# Exploring a nanobody interface with a bacterial acetyltransferase

The target is a bacterial acetyltransferase, or one domain of it: MLYDFVNFYLDKPGAEIVIGDRTYINRRTEIMCKQSVVIGSDCAISWDVVITDTDYHQITGLDANGSVMNDDAKPVRIGNHVWIGCRAIILKGVTIGSGAIVAAGSVVTKDVPAGTLVAGVPAKVVKHDVHWT

The starting binder is a nanobody, numbered sequentially along its chain: DVQLVESGGGLVQAGGSLRLSCAASGFTFSDYIMYWGRQAPGKGREWVSGISDSGGVKAYASSVKGRFTISRDNAKNTLYLQMNNLKPEDTALYYCARYDEYDRDYAYWGQGTQVTVSS

Here is the predicted structure of the unmutated complex.
Amino acid sequence: MLYDFVNFYLDKPGAEIVIGDRTYINRRTEIMCKQSVVIGSDCAISWDVVITDTDYHQITGLDANGSVMNDDAKPVRIGNHVWIGCRAIILKGVTIGSGAIVAAGSVVTKDVPAGTLVAGVPAKVVKHDVHWT
Amino acid sequence: DVQLVESGGGLVQAGGSLRLSCAASGFTFSDYIMYWGRQAPGKGREWVSGISDSGGVKAYASSVKGRFTISRDNAKNTLYLQMNNLKPEDTALYYCARYDEYDRDYAYWGQGTQVTVSS
């Protein structure tokens, strides 16, 4: 059941959010979607989480290869049976593997392997082969 | 007072299509996120789809993604659900709801429109 989210990015029609069955999203959690956010089934997403596929302001210039940086949105993918602790931040382009746990207050800047616990700012793998109910 | 009136339900063969409408009155429709939900016989309420106030962002349950399309016409105060490739498991009472950020139940919903999909 979706309780709270704010999903305004008004200059790009066609932004899309997909949420799997039995996923629970708690109060004041926001999904900020410019392109695509996909959340699987049986997830528990706690309070005051931010999930964003965009920086909202375009970062321009050249990348390390000298190519023009034009695209500020990168899809976010969250697998099945993922637990995201309160006040965590999931940044653009992140994939979170199924069964993973994101500790409260973490800032996830890189992909999270399935079945791992990550914590911190930036989040790092703390445990492997975790389970939750 | 706030009113939401659904229409467009009916009996349809599996693989068929229906378009649901929700006429809104009694509030500024264009200021609100709107949802579609459904309730199958003997089951709890299920969230189906949501749409931002401008219509720029759309959200779907994975069970309907690729088959259902939510839309809105803010000039006509109307919410729509285009349902394609219907399946027997889509059989339910479909209702629209106005999202209220401080009220965790969707306190403003319509009476619903019945969709029955036969095999």

All structures and outcomes here are computed predictions, plausible but untested by experiment.

## The CDR2 and CDR3 loops

Binder S52 in CDR2 rests against target F8, while R104 in CDR3 lies against the similarly charged target R27. True or false: with S52F and R104Y, the nanobody is expected to bind less well than the starting design?

Prediction: True, far less well. The mutant has no reliable placement on the target. Any relief from charge repulsion may be outweighed by the difficulty of fitting the new rings, and the start remains the working design.

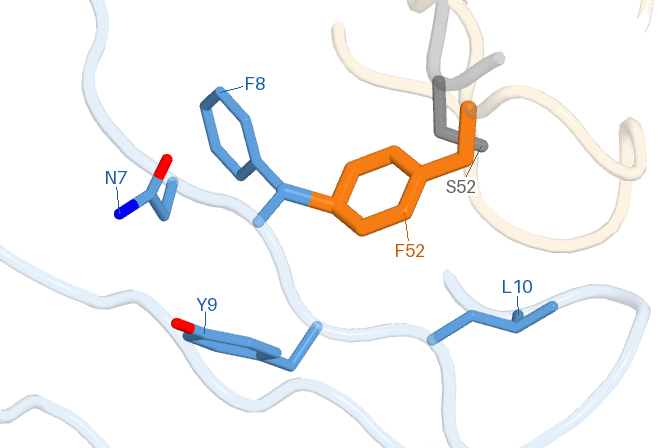
S52F near target N7, F8, Y9 and L10, with the old side chain in gray, the new one in orange and target residues in blue. Dashes in these pictures mark polar contacts in a single prediction; a bond that most other predictions lack is treated as absent in the text.

Binder V57 sits against target A15 and I17, and Y106 grazes target L2. Does a mutant with V57I and Y106F bind less well in the model than the working design?

Prediction: Yes, less well, and both changes are dropped. Its position on the target is uncertain. Isoleucine's extra carbon may crowd CDR2, but the loss of the tyrosine hydroxyl could also matter.

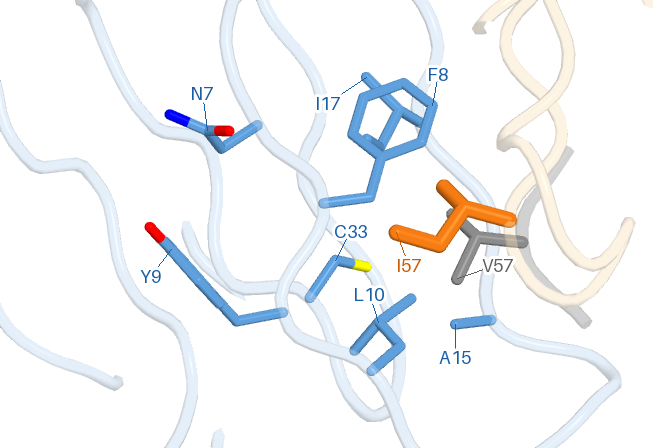
V57I with target F8, L10, A15 and I17 among its neighbours.

V57G removes that same valine side chain, and D105G removes a CDR3 aspartate with no lasting target contact. How does this pair compare with the working design?

Prediction: It probably outperforms it, and becomes the working design. G57 lightly touches target L10, K12 and A15, and G105 brushes target D4 and F5. The binder shifts: its Y35 trades target F5 for F8, S52 meets target L10, and Y99 hydrogen-bonds to the backbone of target V6. Removing bulk may allow a closer fit.

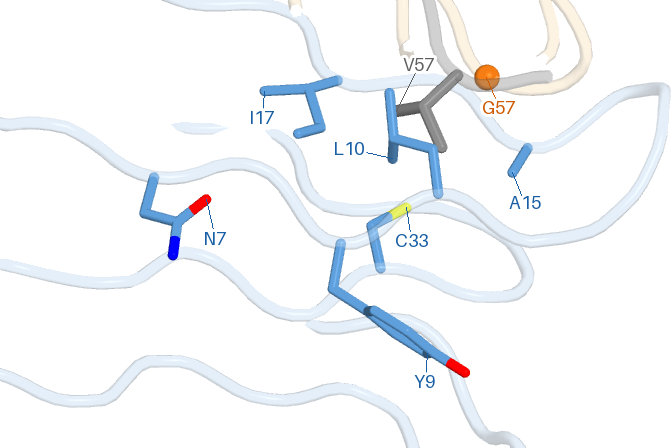
V57G beside target L10, A15 and I17.

Binder Y35 in CDR1 touches target F8 and hydrogen-bonds to the backbone of target V6. K58 pairs backbone to backbone with target A15 and I17, and R104 skims target D4 and F5. Are Y35H, K58P and R104Y together favourable or unfavourable for binding?

Prediction: Strongly unfavourable, so none is kept. No dependable complex emerges. Proline is a reasonable suspect, since it lacks the amide hydrogen used in strand pairing.

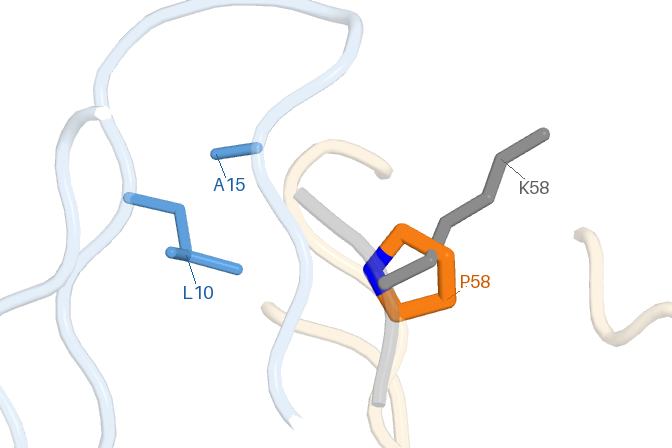
K58P near target L10 and A15.

## Around target N7 and F8

Binder I33 leans on target F8, and Y99 lies along target D4, F5 and V6, bonding to the backbone of the last. E101 just reaches target N7, while Y102 has no steady partner. How would you rate I33Q, Y99K, E101R and Y102E against the working design?

Prediction: This mutant probably does better, and all four changes carry forward. Q33 contacts target N7 and F8 and hydrogen-bonds to the F8 backbone, while K99 touches and hydrogen-bonds to target N7. R101 and E102 make no lasting contact. The new polar bonds may explain the gain, though no change is tested alone.

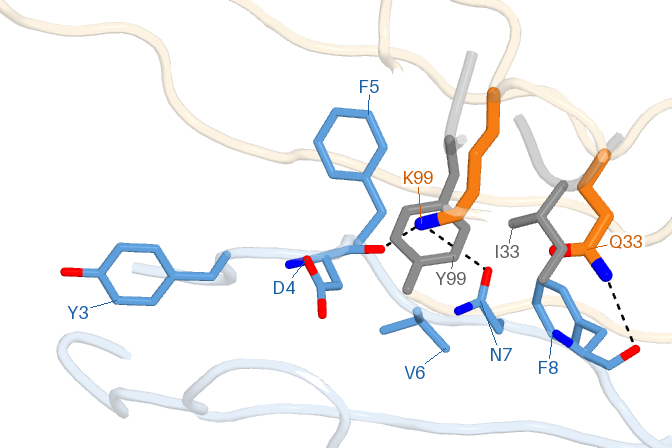
Y99K and I33Q along target Y3 through F8.

Binder S52 now touches target F8 and hydrogen-bonds to target D11, and K58 still pairs with target A15 and I17. True or false: S52H with K58W weakens predicted binding relative to the working design?

Prediction: True, by a wide margin, and the pair is discarded. H52 touches target L10 and bonds to its backbone. W58 keeps the pairing, contacts target G14 and E16, and hydrogen-bonds to E16. These additions may not make up for losing serine's contacts and lysine's charge.

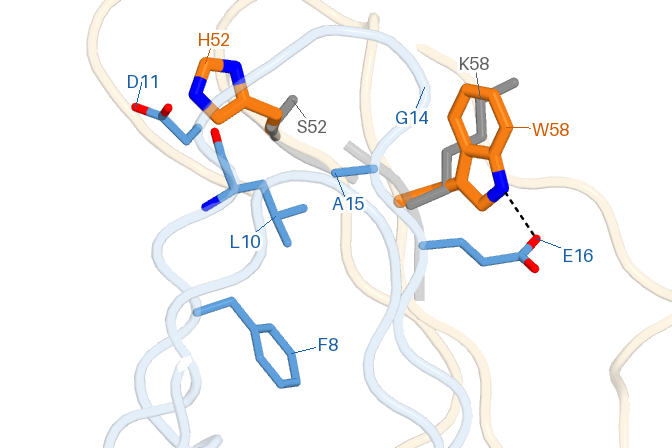
K58W and S52H among target F8, L10, D11, G14, A15 and E16.

Binder G56 makes a backbone hydrogen bond with target G14. Take G56T together with S52F, beside target F8 and D11, and K58Y, beside target A15 and I17. Is this mutant expected to bind less well than the working design?

Prediction: Yes, much less well, so it is set aside. F52 meets target F8 and L10 but cannot hydrogen-bond to D11. T56 retains its backbone bond, whereas Y58 holds target I17 and loses A15. Added bulk may distort the loop's fit.

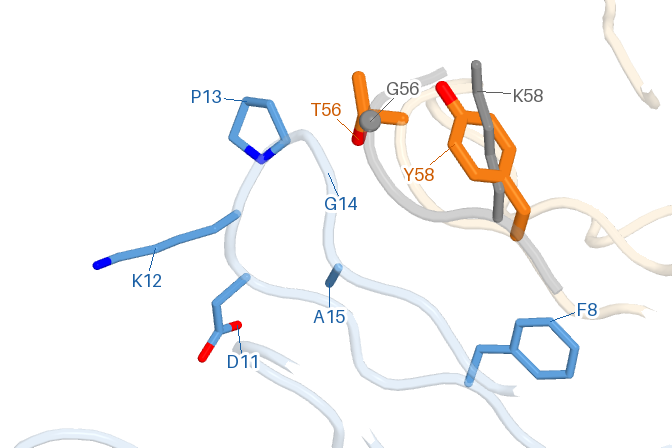
K58Y and G56T near target F8 and D11 through A15.

## The CDR2 strand and its neighbours

Binder A59 nestles among target V6, F8 and I17, and S52 contacts target F8 and D11. How do S52K and A59N affect the working design?

Prediction: The mutant probably falls far short of it and is dropped. The model finds no convincing bound arrangement. A polar asparagine seems ill suited to that hydrophobic patch, and lysine may be too long for position 52.

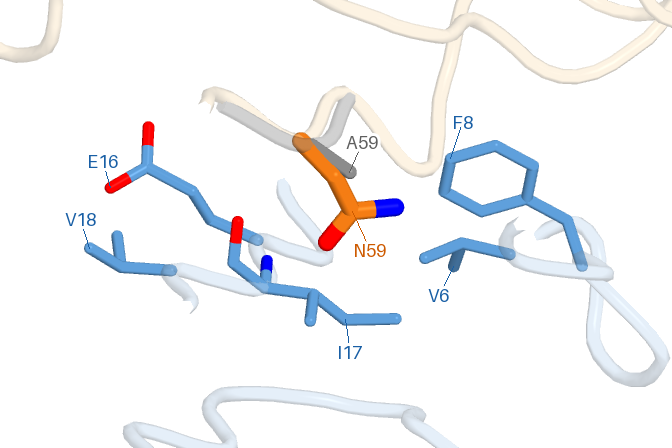
A59N, with the mutant laid onto the earlier design's pose, near target V6, F8 and I17.

Binder G50 makes only glancing contact with target F8. Is G50P alone favourable or unfavourable for binding?

Prediction: Highly unfavourable, and glycine stays. The binder can no longer be placed with confidence. Proline's ring restricts the backbone and may disturb the strand leading into CDR2, so even a residue with little contact can matter.

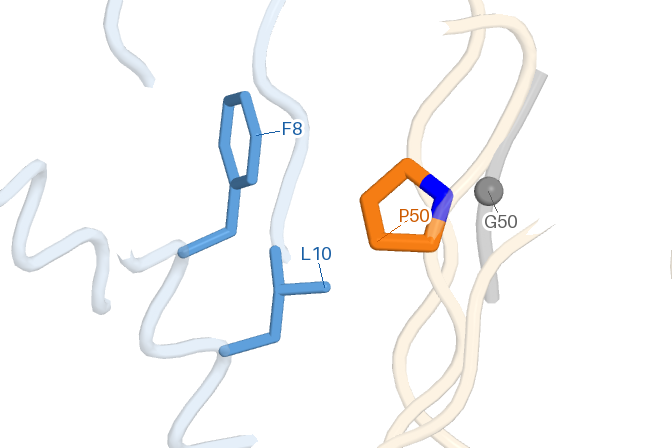
G50P beside target F8 and L10.

Binder K58 holds target A15 and I17 through its backbone. True or false: with K58Y alone, modelled binding falls below that of the working design?

Prediction: True, so lysine stays. Y58 preserves the pairing and adds contact with target G14 and E16, so the contacts do not explain the loss. Lysine's charge may suit the nearby acidic E16. The steeper fall with S52F and G56T included suggests that at least one of those adds harm.

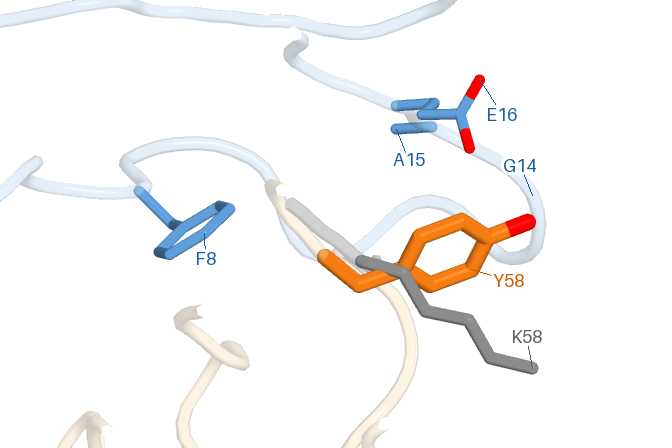
K58Y near target F8, G14, A15 and E16.

Binder I51 grazes target F8, and Y106 now rests on target F5. How does a mutant with I51F and Y106R measure up to the working design?

Prediction: It probably underperforms and is not kept. Neither new residue has a steady target contact, and binder G56 loses its backbone bond to target G14. This mutant alone cannot show which change is responsible.

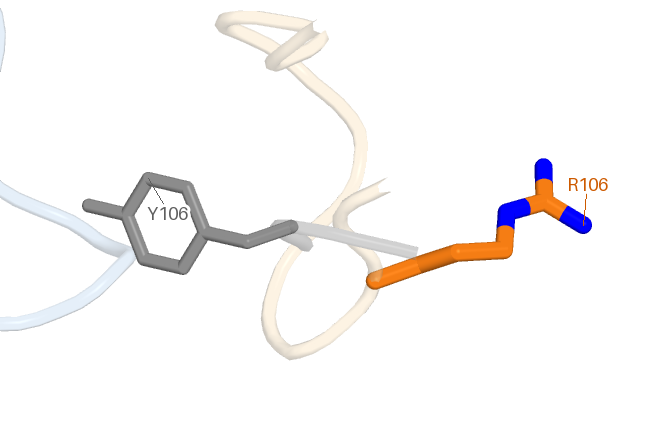
Y106R, with the old binder laid onto the new pose and no target residue close enough to draw.

Binder G57 lightly touches target F8, D11, K12 and A15, and I51 brushes target F8. Does I51V with G57F help or hinder binding?

Prediction: It hinders it greatly, and both changes are rejected. No trustworthy placement results. Alongside the V57I and V57G mutants, this suggests little room at position 57, although each carries a second change.

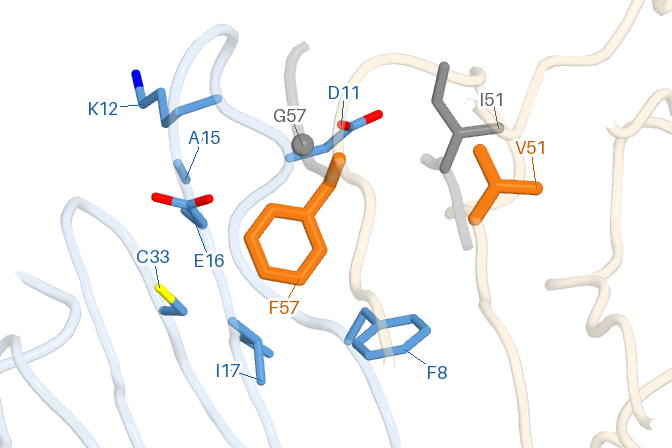
G57F and I51V among target F8, D11, K12, A15 and I17.

## CDR3 and target D4 to N7

Binder D103 has no stable contact with the target. True or false: D103E lowers predicted binding compared with the working design?

Prediction: False; it binds about as well, and D103 is retained. E103 just reaches target R28. The same charge on a slightly longer side chain apparently makes little difference at this edge.

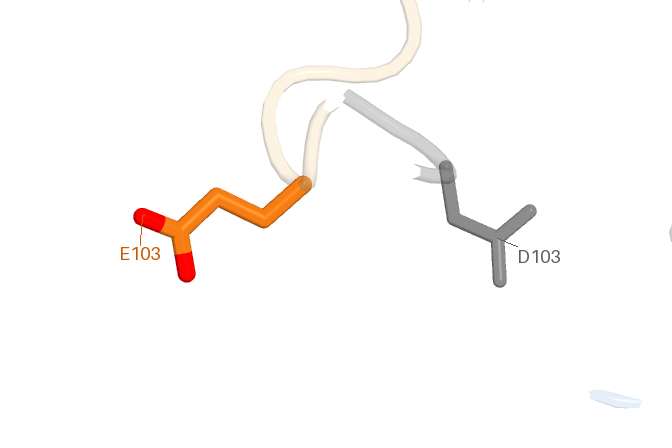
D103E, with the old binder laid onto the new pose and no target residue within drawing range.

Binder Q33 and K99 hydrogen-bond to target F8 and N7 respectively, Y106 rests on target F5, and G105 has no steady partner. Do the reversions Q33I, K99Y and G105D, together with Y106K, give weaker modelled binding than the working design?

Prediction: Yes, weaker, so none carries forward. I33 touches target F8 without the hydrogen bond, and K106 loses target F5. Y99 contacts target V6 and bonds to N7, D105 meets target F5 and forms a salt bridge with target R27, and R104 gains target F5 and R28. Losing glutamine's bond may contribute, but the many new contacts leave the result poorly explained.

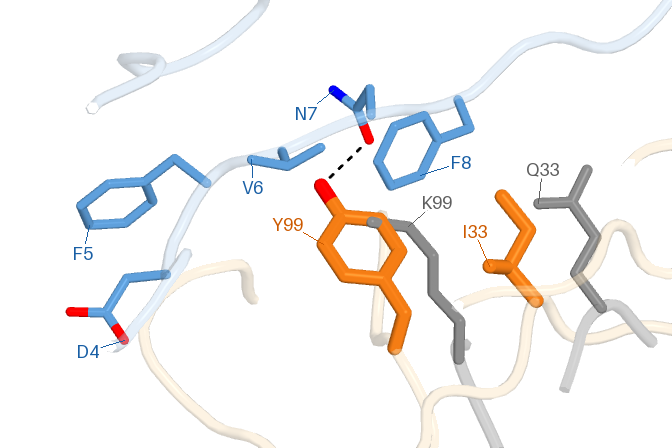
K99Y and Q33I along target D4 through F8.

Now consider Y106R alone, replacing the binder ring that lies against target F5. How does it compare with the working design?

Prediction: It probably performs better, and joins the working design. R106 makes no steady target contact, so contacts offer no explanation; longer-range attraction to acidic target residues is one possibility. The result points to I51F as the liability in the earlier pair.

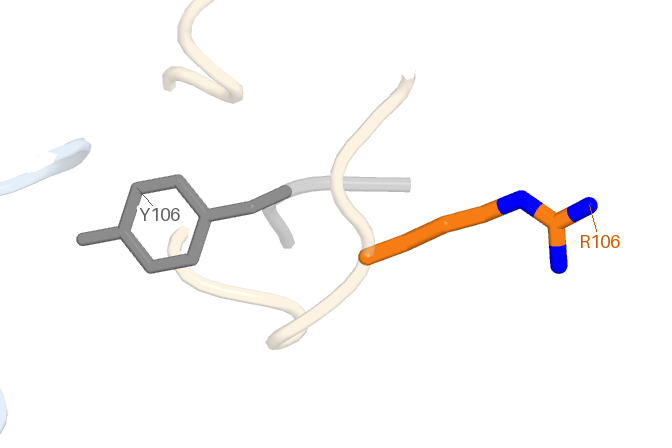
Y106R alone, with the old binder laid onto the new pose and no target residue near enough to show.

## Around target L10 and D11

Binder D53 sits close to target D11, another negative charge. Is D53S favourable or unfavourable for binding?

Prediction: Neither; it looks neutral and is not adopted here. S53 hydrogen-bonds to target D11, but binder K99 loses contact with target D4. The gain and loss may cancel.

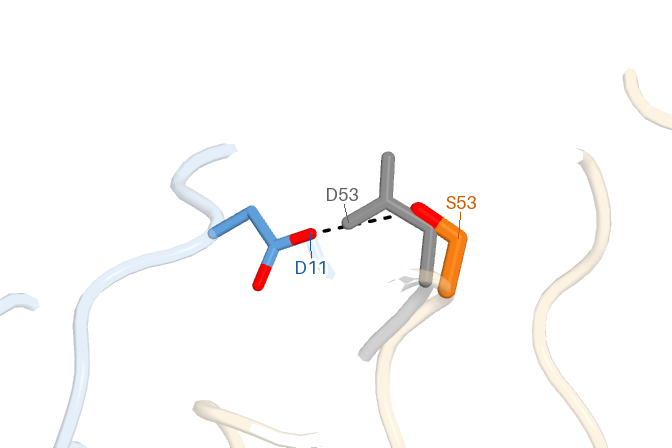
D53S beside target D11.

Binder S52 touches target F8 and bonds to target D11, D53 lies near that same aspartate, and A107 has no lasting contact. True or false: with S52A, D53S and A107L, the nanobody is expected to bind less well than the working design?

Prediction: False; it binds better, and all three changes are kept. A52 rests against target L10, S53 grazes target D11, and L107 reaches target D4. The binder shifts, bringing its Y35 and W47 against target F8 and its R45 against target L2, while its S54 loses a hydrogen bond to target D11. Closer packing may outweigh the lost bonds. Since D53S alone is neutral, the gain probably needs S52A, A107L or both.

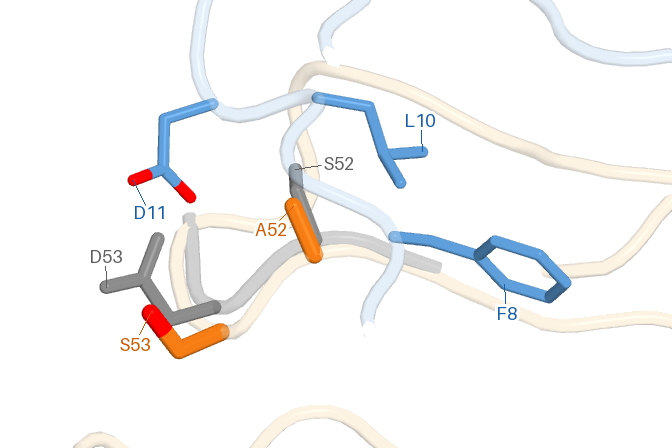
S52A and D53S near target F8, L10 and D11.

## What this target wants from a binder

That last mutant is the best overall, predicted to bind far better than the start, with a confidently modelled interface: DVQLVESGGGLVQAGGSLRLSCAASGFTFSDYQMYWGRQAPGKGREWVSGIASSGGGKAYASSVKGRFTISRDNAKNTLYLQMNNLKPEDTALYYCARKDREDRGRLYWGQGTQVTVSS

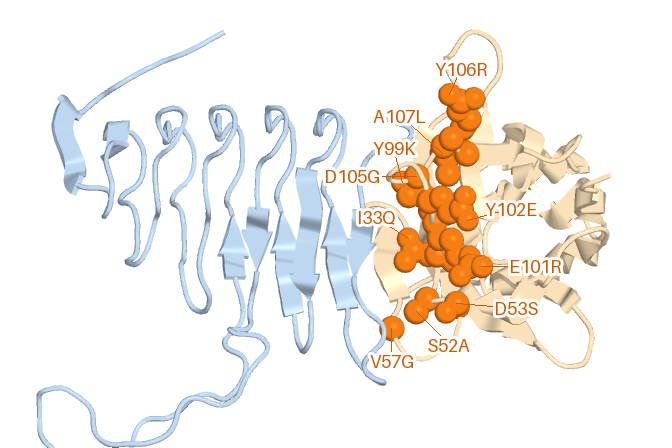
The whole final complex, with the target in pale blue, the binder in pale orange and side chains that differ from the start as orange spheres.

The predictions favour an interface built on backbone pairing. Binder G56, K58, Y60 and S62 bond along target G14, A15, I17 and I19, while G57 bonds to target L10 and W47 to target M1. Binder K65 adds a salt bridge to target E16.

Around this pairing, they favour hydrophobic contact: aromatic Y35 and W47 against target F8, small A52 and A59 against target L10 and I17 respectively, and R45, W47 and W109 around target L2. Hydrogen-bond donors appear to suit binder positions 33 and 99, where glutamine reaches the backbone of target F8 and lysine now reaches that of target Y3 and V6. Arginine is preferred to tyrosine at binder position 106 despite making no steady contact, and leucine fits at 107 beside target D4.

The predictions also favour a compact CDR2, with glycine at 50 and 57, isoleucine at 51, a small residue at 52 and lysine at 58. Single changes argue against proline at 50 and tyrosine at 58. Combined changes argue, less directly, against bulk at 51, 52 or 57, proline or tryptophan at 58, and asparagine at 59. Extra contacts alone are a poor guide, since several mutants gain them and are still predicted to bind less well.